# Fitting a nanobody to a helical face of a sigma-70 region 2 domain

A helical surface that mixes aliphatic and aromatic side chains with charged ones poses a double problem. A binder has to cover the nonpolar groups closely while offering partners to any polar groups it shields from water. Here that surface belongs to an RNA polymerase sigma-70 region 2 domain-containing protein from unclassified Gemmatimonadota, and the binder is a 121-residue nanobody (VHH).

Target sequence: MTQPLTPDACLVERMAAGDRGAGQELAERHRLSVYARVYAMLIDPGAAEQVVVQTFDQAWRSAREFKASAASPLAWLVGIARGLAERRKRWMARSDSPIEPPRS

Starting design: QVQLVESGGGMVQPGGSLRLSCAASGFTLRGSLAHWVRRAPGKGPEWVSTIVDSDGFISYADSVEGRFTISRDNAKNTLYLQMNSLKPEDTALYYCAKVTFTRSTTFIDYWGQGTQVTVSS

Co-folded model of the target and the binder:
């Protein structure tokens, strides 16, 4: 009756084997979680969105290097995202980028 | 239509407490990412706190950590900000915001009108 979700680690293994659908599913599961963590570092919606895209691109390219014994897939994704966000933060040091709430 | 309505603001003395609410309609808070953001007089917006429903991640700005608590009640479709040990520096218009992805992976931000918090003796 209940259908279990594919484990995240299984998706990463399938990504490493070239399964683009597994990569897309992993991104759909975790992109809000990654975004929230990056947003806490950058405080800029546009910059955070760009880092999220870069995170899943890098995850795709480095899926063969993932070691499940060392980290959960989410922890691994967050590690990638934090590194990218730190780099982006240095670029943003030249500008003031706090959130601007939309006005109707 | 998507709406976010903040309430619970008011005047309070330093050291006091307030609880802000953000009632959501037209979408569910379940499965979403939500923020509190504030704008003090003469300043730009400052992020306060974030909650992610899917994994329970919560984060706070350094200036409020330990004093403010974000939470949600999915049954009431409402986001909360419990603010304790209030300082004059917390005086601001407080907004809640919701972020989601479209099927085309575009982020959509929705904002409420804000509720005023004034901390003064």
């Amino acid at each position: 009756m209940t259908q279990p979700l594919t484990p995240d680690a299984c998706l990463v293994e399938r990504m490493a084997a070239g399964d683009r659908g597994a990569g897309q599913e992993l991104a759909e599961r975790h992109r809000l979680s990654v975004y929230a963590r990056v947003y806490a570092m950058l405080i800029d919606p546009g910059a955070a969105e760009q880092v999220v895209v870069q995170t899943f691109d890098q995850a795709w390219r480095s899926a063969r290097e993932f070691k499940a014994s060392a980290a959960s897939p989410l922890a691994w994704l967050v590690g990638i995202a934090r590194g990218l966000a730190e780099r982006r933060k240095r670029w943003m040091a030249r500008s003031d980028s706090p959130i601007e709430p939309p006005r109707s | 239509q998507v709406q976010l309505v903040e309430s619970g603001g008011g005047m309070v003395q330093p050291g006091g407490s307030l609880r802000l609410s953000c009632a959501a309609s037209g979408f569910t808070l379940r499965g979403s990412l939500a923020h509190w953001v504030r704008r003090a007089p003469g300043k730009g917006p400052e992020w306060v706190s974030t909650i992610v429903d899917s994994d329970g991640f919560i984060s706070y700005a350094d200036s409020v950590e330990g004093r403010f608590t974000i939470s949600r009640d999915n049954a009431k479709n409402t986001l909360y900000l419990q603010m304790n040990s209030l300082k004059p520096e917390d005086t601001a218009l407080y907004y809640c915001a919701k972020v989601t992805f479209t099927r085309s992976t575009t982020f959509i931000d929705y904002w409420g009108q804000g509720t005023q918090v004034t901390v003064s003796s």

All structures and binding changes here come from a model's predictions, not from measurement. Numbering is sequential along each chain and follows no antibody scheme. Each variant is built on the current lead and ranked against it, beginning with the starting design, which the model cannot place confidently on the target.

## 1. H35L, F57R and F107L

When H35L, F57R and F107L are introduced, the predicted complex is weaker. The mutations lie in the binding loops CDR1, CDR2 and CDR3, respectively. Neither design has a reliable pose, so contacts cannot explain the decline. The starting design remains the current lead.

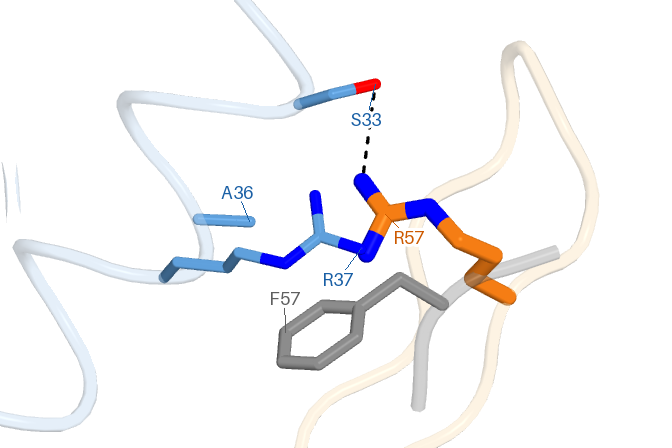
Binder F57R is shown with target S33, A36 and R37, with the old side chain gray, the new one orange and target residues blue. The close-ups each come from a single predicted structure, whose polar contacts are dashed; the description keeps to bonds found in a majority of the models.

## 2. L33M and D55L

Following L33M in CDR1 and D55L in CDR2, predicted affinity decreases. One mutation makes a nonpolar side chain more flexible, and the other removes a negative charge. With the binder's placement still uncertain, neither can be singled out, and both are dropped.

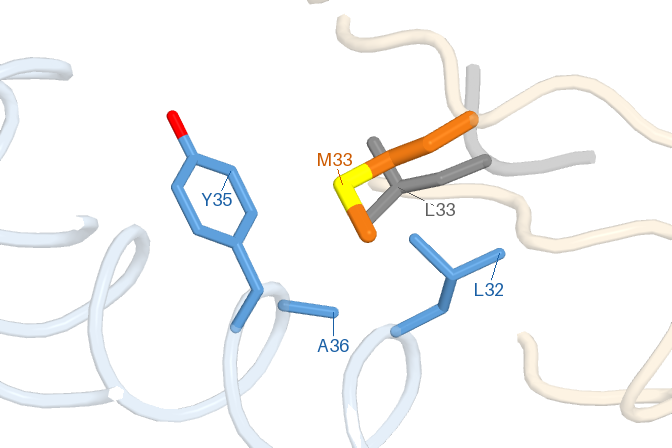
Binder L33M is shown with target L32, Y35 and A36.

## 3. F107T

The binder is changed by F107T in CDR3, and modelled binding improves. A credible pose now appears, in which binder T107 rests against target Y35 and E49 and hydrogen bonds to E49 through its backbone and side chain. Threonine is compact and offers the carboxylate a hydroxyl, which plausibly suits this spot better than a bulky phenyl ring. This variant becomes the current lead.

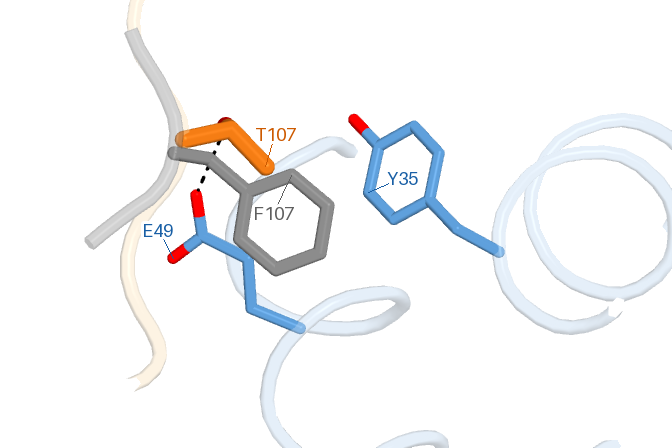
Binder F107T is shown with target Y35 and E49.

## 4. S54T, F57W and T107N

Per the model, S54T, F57W and T107N together probably lower affinity. In CDR2, binder T54 preserves a hydrogen bond to target S33, and W57 covers target A36 and R37 as phenylalanine does. Binder N107, however, only grazes target Y35, P45 and E49, without threonine's hydrogen bonds.

The pose shifts, bringing binder V99 onto target Y35 and taking binder T105 off target V53. The lost bonds are a likely contributor, though no mutation is isolated. None is kept.

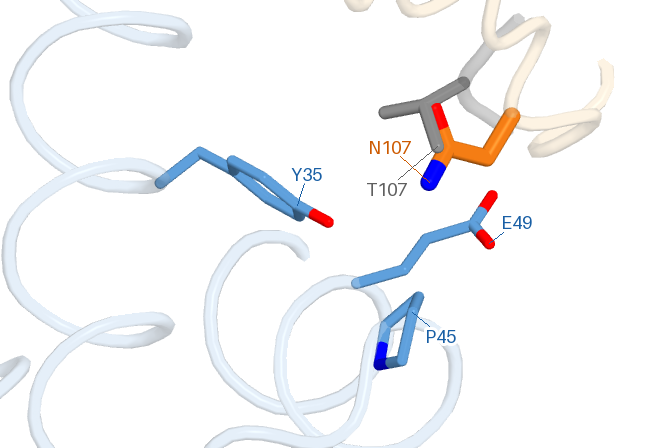
Binder T107N is shown with target Y35, P45 and E49.

## 5. F57Y

With F57Y, the computed complex is weaker. The ring still lies against target A36 and R37, but CDR3 loosens: binder T105 leaves target V53, and T107 loses its packing and side-chain hydrogen bond with target E49. Accommodating the added hydroxyl may tilt the binder enough to disturb another loop. The current lead keeps F57.

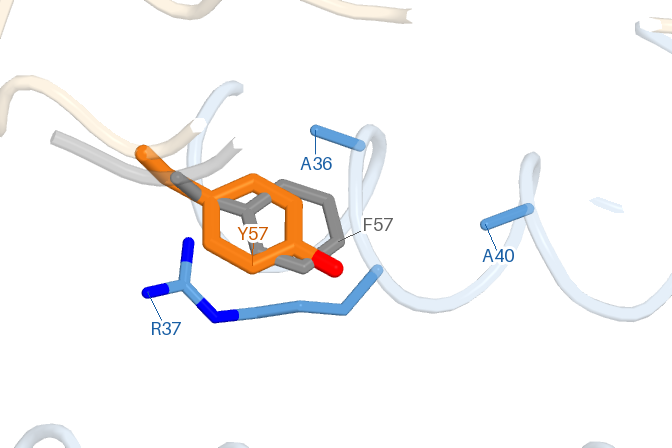
Binder F57Y is shown with target A36, R37 and A40.

## 6. D55Y, F101W and T107N

Predicted affinity falls sharply after D55Y, F101W and T107N. In the current lead, binder D55 hydrogen bonds to target S33, forms a salt bridge with R37 and touches L74. Binder F101, in CDR3, nestles against target R31, L32 and Y35.

The variant removes the charge, enlarges the ring and replaces threonine's hydroxyl, and it no longer docks reliably. Any of these changes could be responsible, and all are dropped.

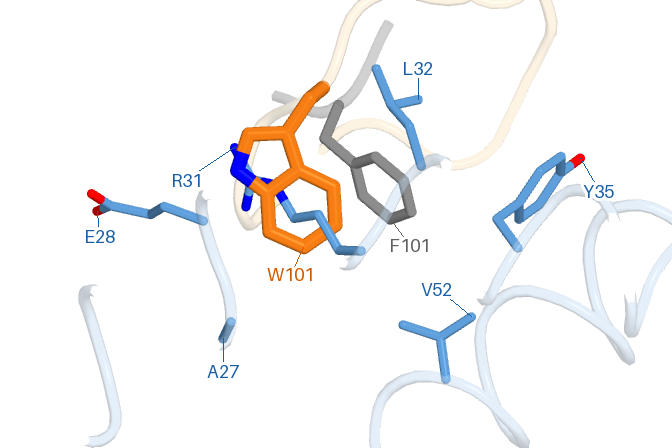
Binder F101W, with the variant laid onto the earlier design's pose, is shown with target residues including R31, L32 and Y35.

## 7. D55N and T107H

The binder takes D55N and T107H, and modelled binding is severely impaired. No dependable pose remains. Asparagine resembles aspartate in shape but cannot form the salt bridge with target R37, while histidine may be too bulky to meet target E49 as threonine does. The effects cannot be separated, and the current lead stands.

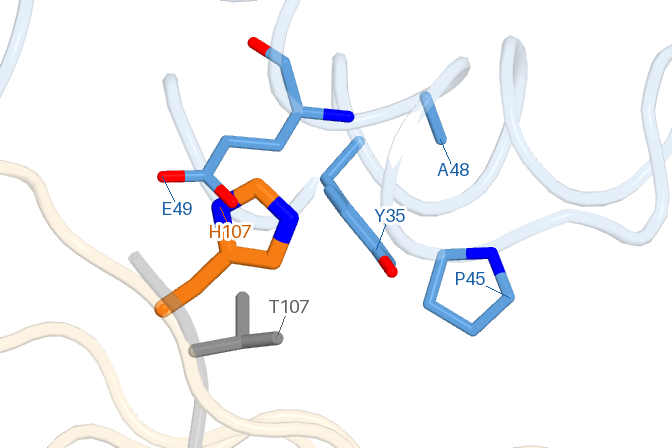
Binder T107H is shown with target Y35, P45, A48 and E49.

## 8. F101I

According to the model, F101I probably lowers affinity by a wide margin. This mutation alone is enough to leave the pose unresolved. Isoleucine is hydrophobic too, so the site formed by target R31, L32 and Y35 seems to need the reach or flat face of a ring. F101 stays.

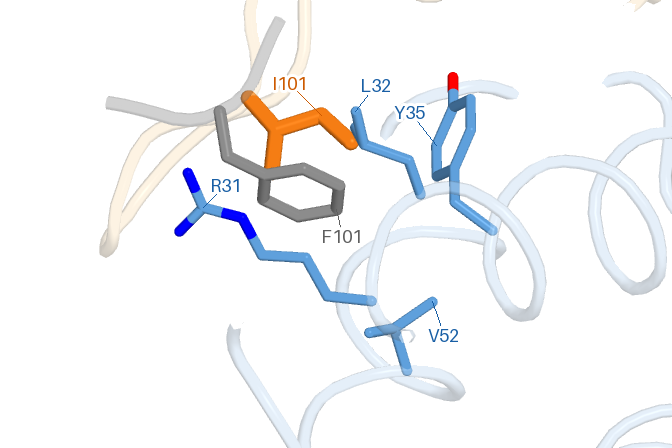
Binder F101I is shown with target R31, L32, Y35 and V52.

## 9. T105G

When T105G is introduced in CDR3, the predicted complex is about as tight as before. Threonine leans on target V53, whereas glycine makes no lasting contact. That packing appears dispensable, or else glycine's backbone freedom offsets its loss. The current lead is unchanged.

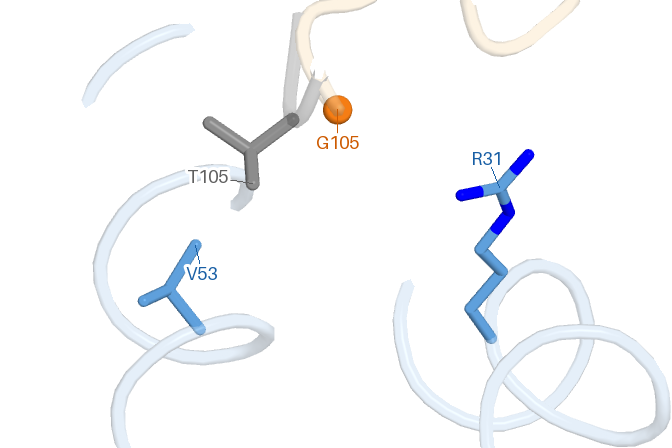
Binder T105G is shown with target R31 and V53.

## 10. D55A and T105N

Following D55A and T105N, computed affinity drops steeply. The model cannot settle on a pose. Alanine lacks the carboxylate that engages target S33 and R37, and asparagine alters the side chain beside target V53. Since binder position 105 tolerates glycine, D55A is the likelier cause, but asparagine could carry its own cost. Neither is kept.

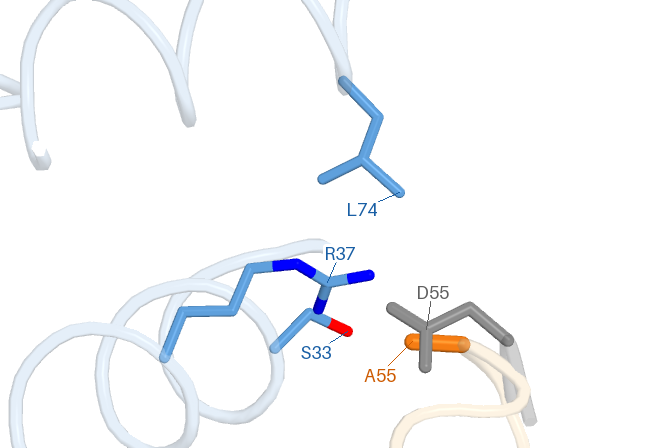
Binder D55A, with the variant laid onto the earlier design's pose, is shown with target S33, R37 and L74.

## 11. F101I and T107L

The binder is changed by F101I and T107L, and a large loss of predicted binding follows. Its placement is again uncertain, as with F101I alone. Leucine also removes the hydroxyl that binds target E49, but any added penalty cannot be read from this pair. The current lead stands.

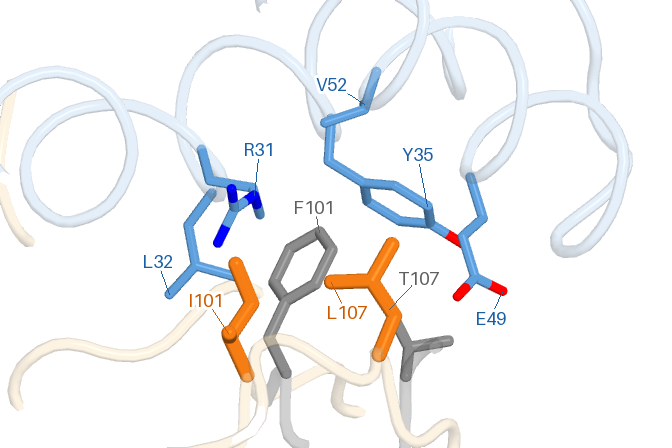
Binder F101I and T107L are shown with target R31, L32, Y35, E49 and V52.

## 12. T28S and V52L

Per the model, T28S with V52L probably boosts affinity. Binder position 28, in CDR1, has no stable contact with the target in either form. In CDR2, valine only brushes target S33 and A36, while the longer leucine settles against target L32 and S33.

Elsewhere, binder S104 gains a backbone hydrogen bond to target R31 and binder T106 meets target E49, although binder S54 loses its bond to target S33. Better filling by leucine is a reasonable inference, but V52L is not tested alone. Both mutations enter the current lead.

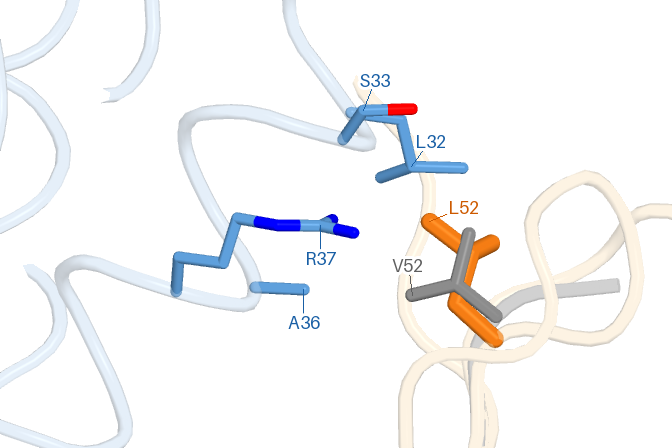
Binder V52L is shown with target L32, S33, A36 and R37.

## 13. T107L

When T107L is introduced alone, the modelled complex is weaker. Leucine still lies against target Y35 and E49, but the hydrogen bonds to E49 vanish, suggesting that packing cannot replace them.

Binder L33, S104 and T105 also lose their contacts with target L32, R31 and V53, respectively. New packing between binder W111 and target P101 apparently does not compensate. T107 is retained.

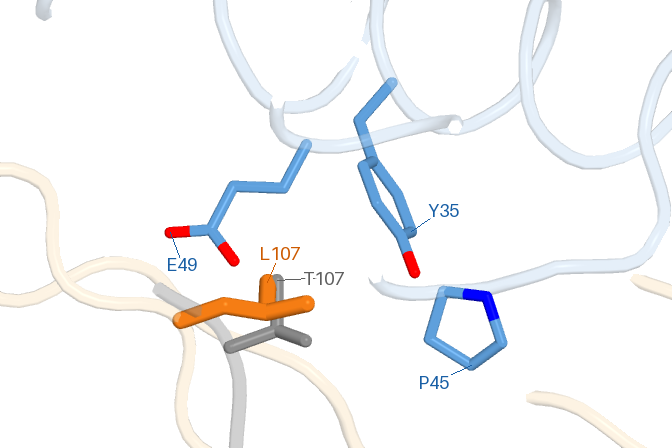
Binder T107L is shown with target Y35, P45 and E49.

## 14. S28T, A34I and T105G

Predicted affinity increases after S28T, A34I and T105G. S28T restores the starting residue, and neither CDR1 position, 28 or 34, holds a contact with the target before or after. Binder G105 gives up target V53 and only skims E49, while the bond from binder S104 to target R31 disappears.

These contacts do not explain the gain. Isoleucine might brace the loops from within the nanobody, but no single mutation can be credited. All three are carried forward.

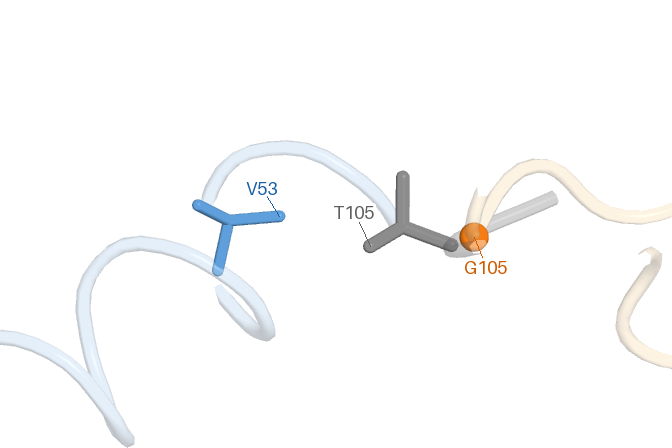
Binder T105G is shown with target V53.

## 15. V99W

The binder receives V99W in CDR3, and computed binding suffers badly. Valine sits against target Y35, and tryptophan reaches Y39 as well. Meanwhile, binder T107 loses its packing with target Y35 and E49 and its backbone hydrogen bond to E49. The large indole probably wedges the loop away, at a cost that outweighs its added contact. V99 stays.

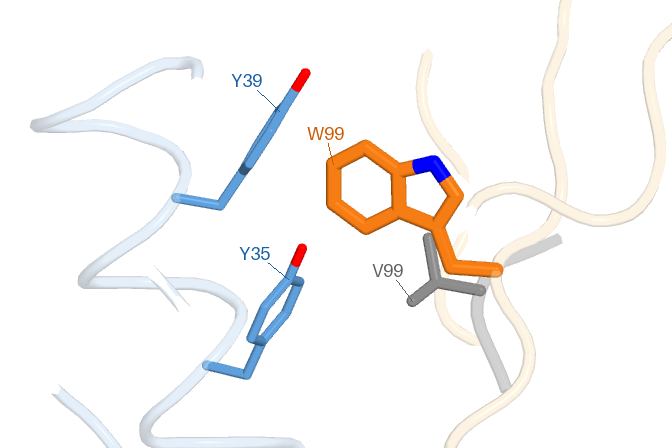
Binder V99W is shown with target Y35 and Y39.

## 16. D55W, F57W and D109I

By the model's estimate, D55W, F57W and D109I probably reduce affinity greatly. No trustworthy pose survives. The carboxylate that pairs with target R37 is gone, and neighbouring tryptophans may crowd the helix around target A36. Binder D109, in CDR3, has no regular target contact, though replacing it could reshape the loop. The causes remain entangled, and the variant is set aside.

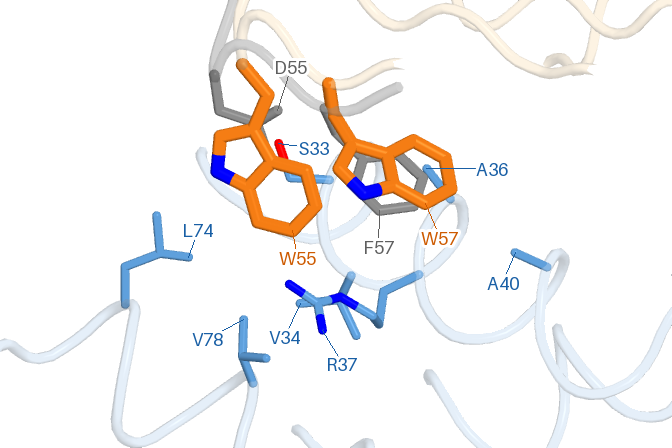
Binder D55W and F57W are shown with target residues including S33, A36, R37 and L74.

## What the predictions favor

Variant 14 ranks best overall, with predicted binding far better than that of the start and a moderately confident interface. It differs from the start by A34I, V52L, T105G and F107T.

Final design: QVQLVESGGGMVQPGGSLRLSCAASGFTLRGSLIHWVRRAPGKGPEWVSTILDSDGFISYADSVEGRFTISRDNAKNTLYLQMNSLKPEDTALYYCAKVTFTRSGTTIDYWGQGTQVTVSS

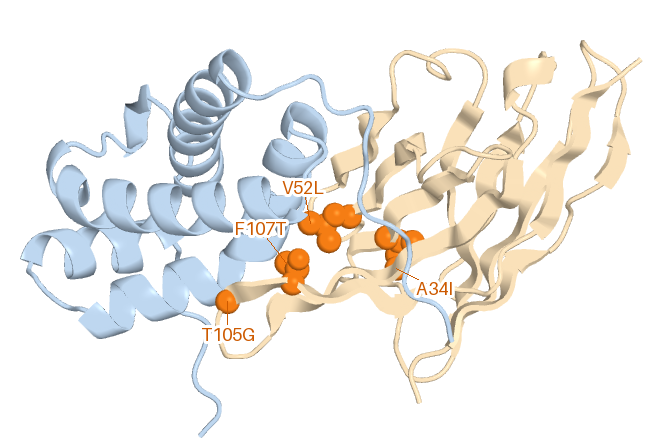
The final complex is shown with the target pale blue, the binder pale orange and side chains that differ from the start as orange spheres.

In CDR3, the predictions favor a compact hydrogen-bonding threonine at binder position 107, facing target E49 and Y35. They also favor phenylalanine at 101 against target R31, L32 and Y35, and a modest nonpolar residue such as valine at 99. Single mutations support each preference. Binder T106 adds packing with target E49, while position 105 can do without a side chain.

In CDR2, they favor phenylalanine at 57 over target A36 and R37, aspartate at 55 for target S33 and R37, and leucine at 52 against target L32 and S33. The evidence for 55 and 52 comes only from combined mutations.

The rest of the interface is less tested. Binder L33 covers target L32, Y35 and A36, binder H35 meets target Y39, and binder framework residue W47 lies against target Y39, A40 and I43.

The modelled results argue against removing the charge at binder position 55 or the hydroxyl at 107, trading the ring at 101 for isoleucine, and adding bulk at 57 or 99. A larger side chain can keep or extend its own contacts and still pull CDR3 away from target E49.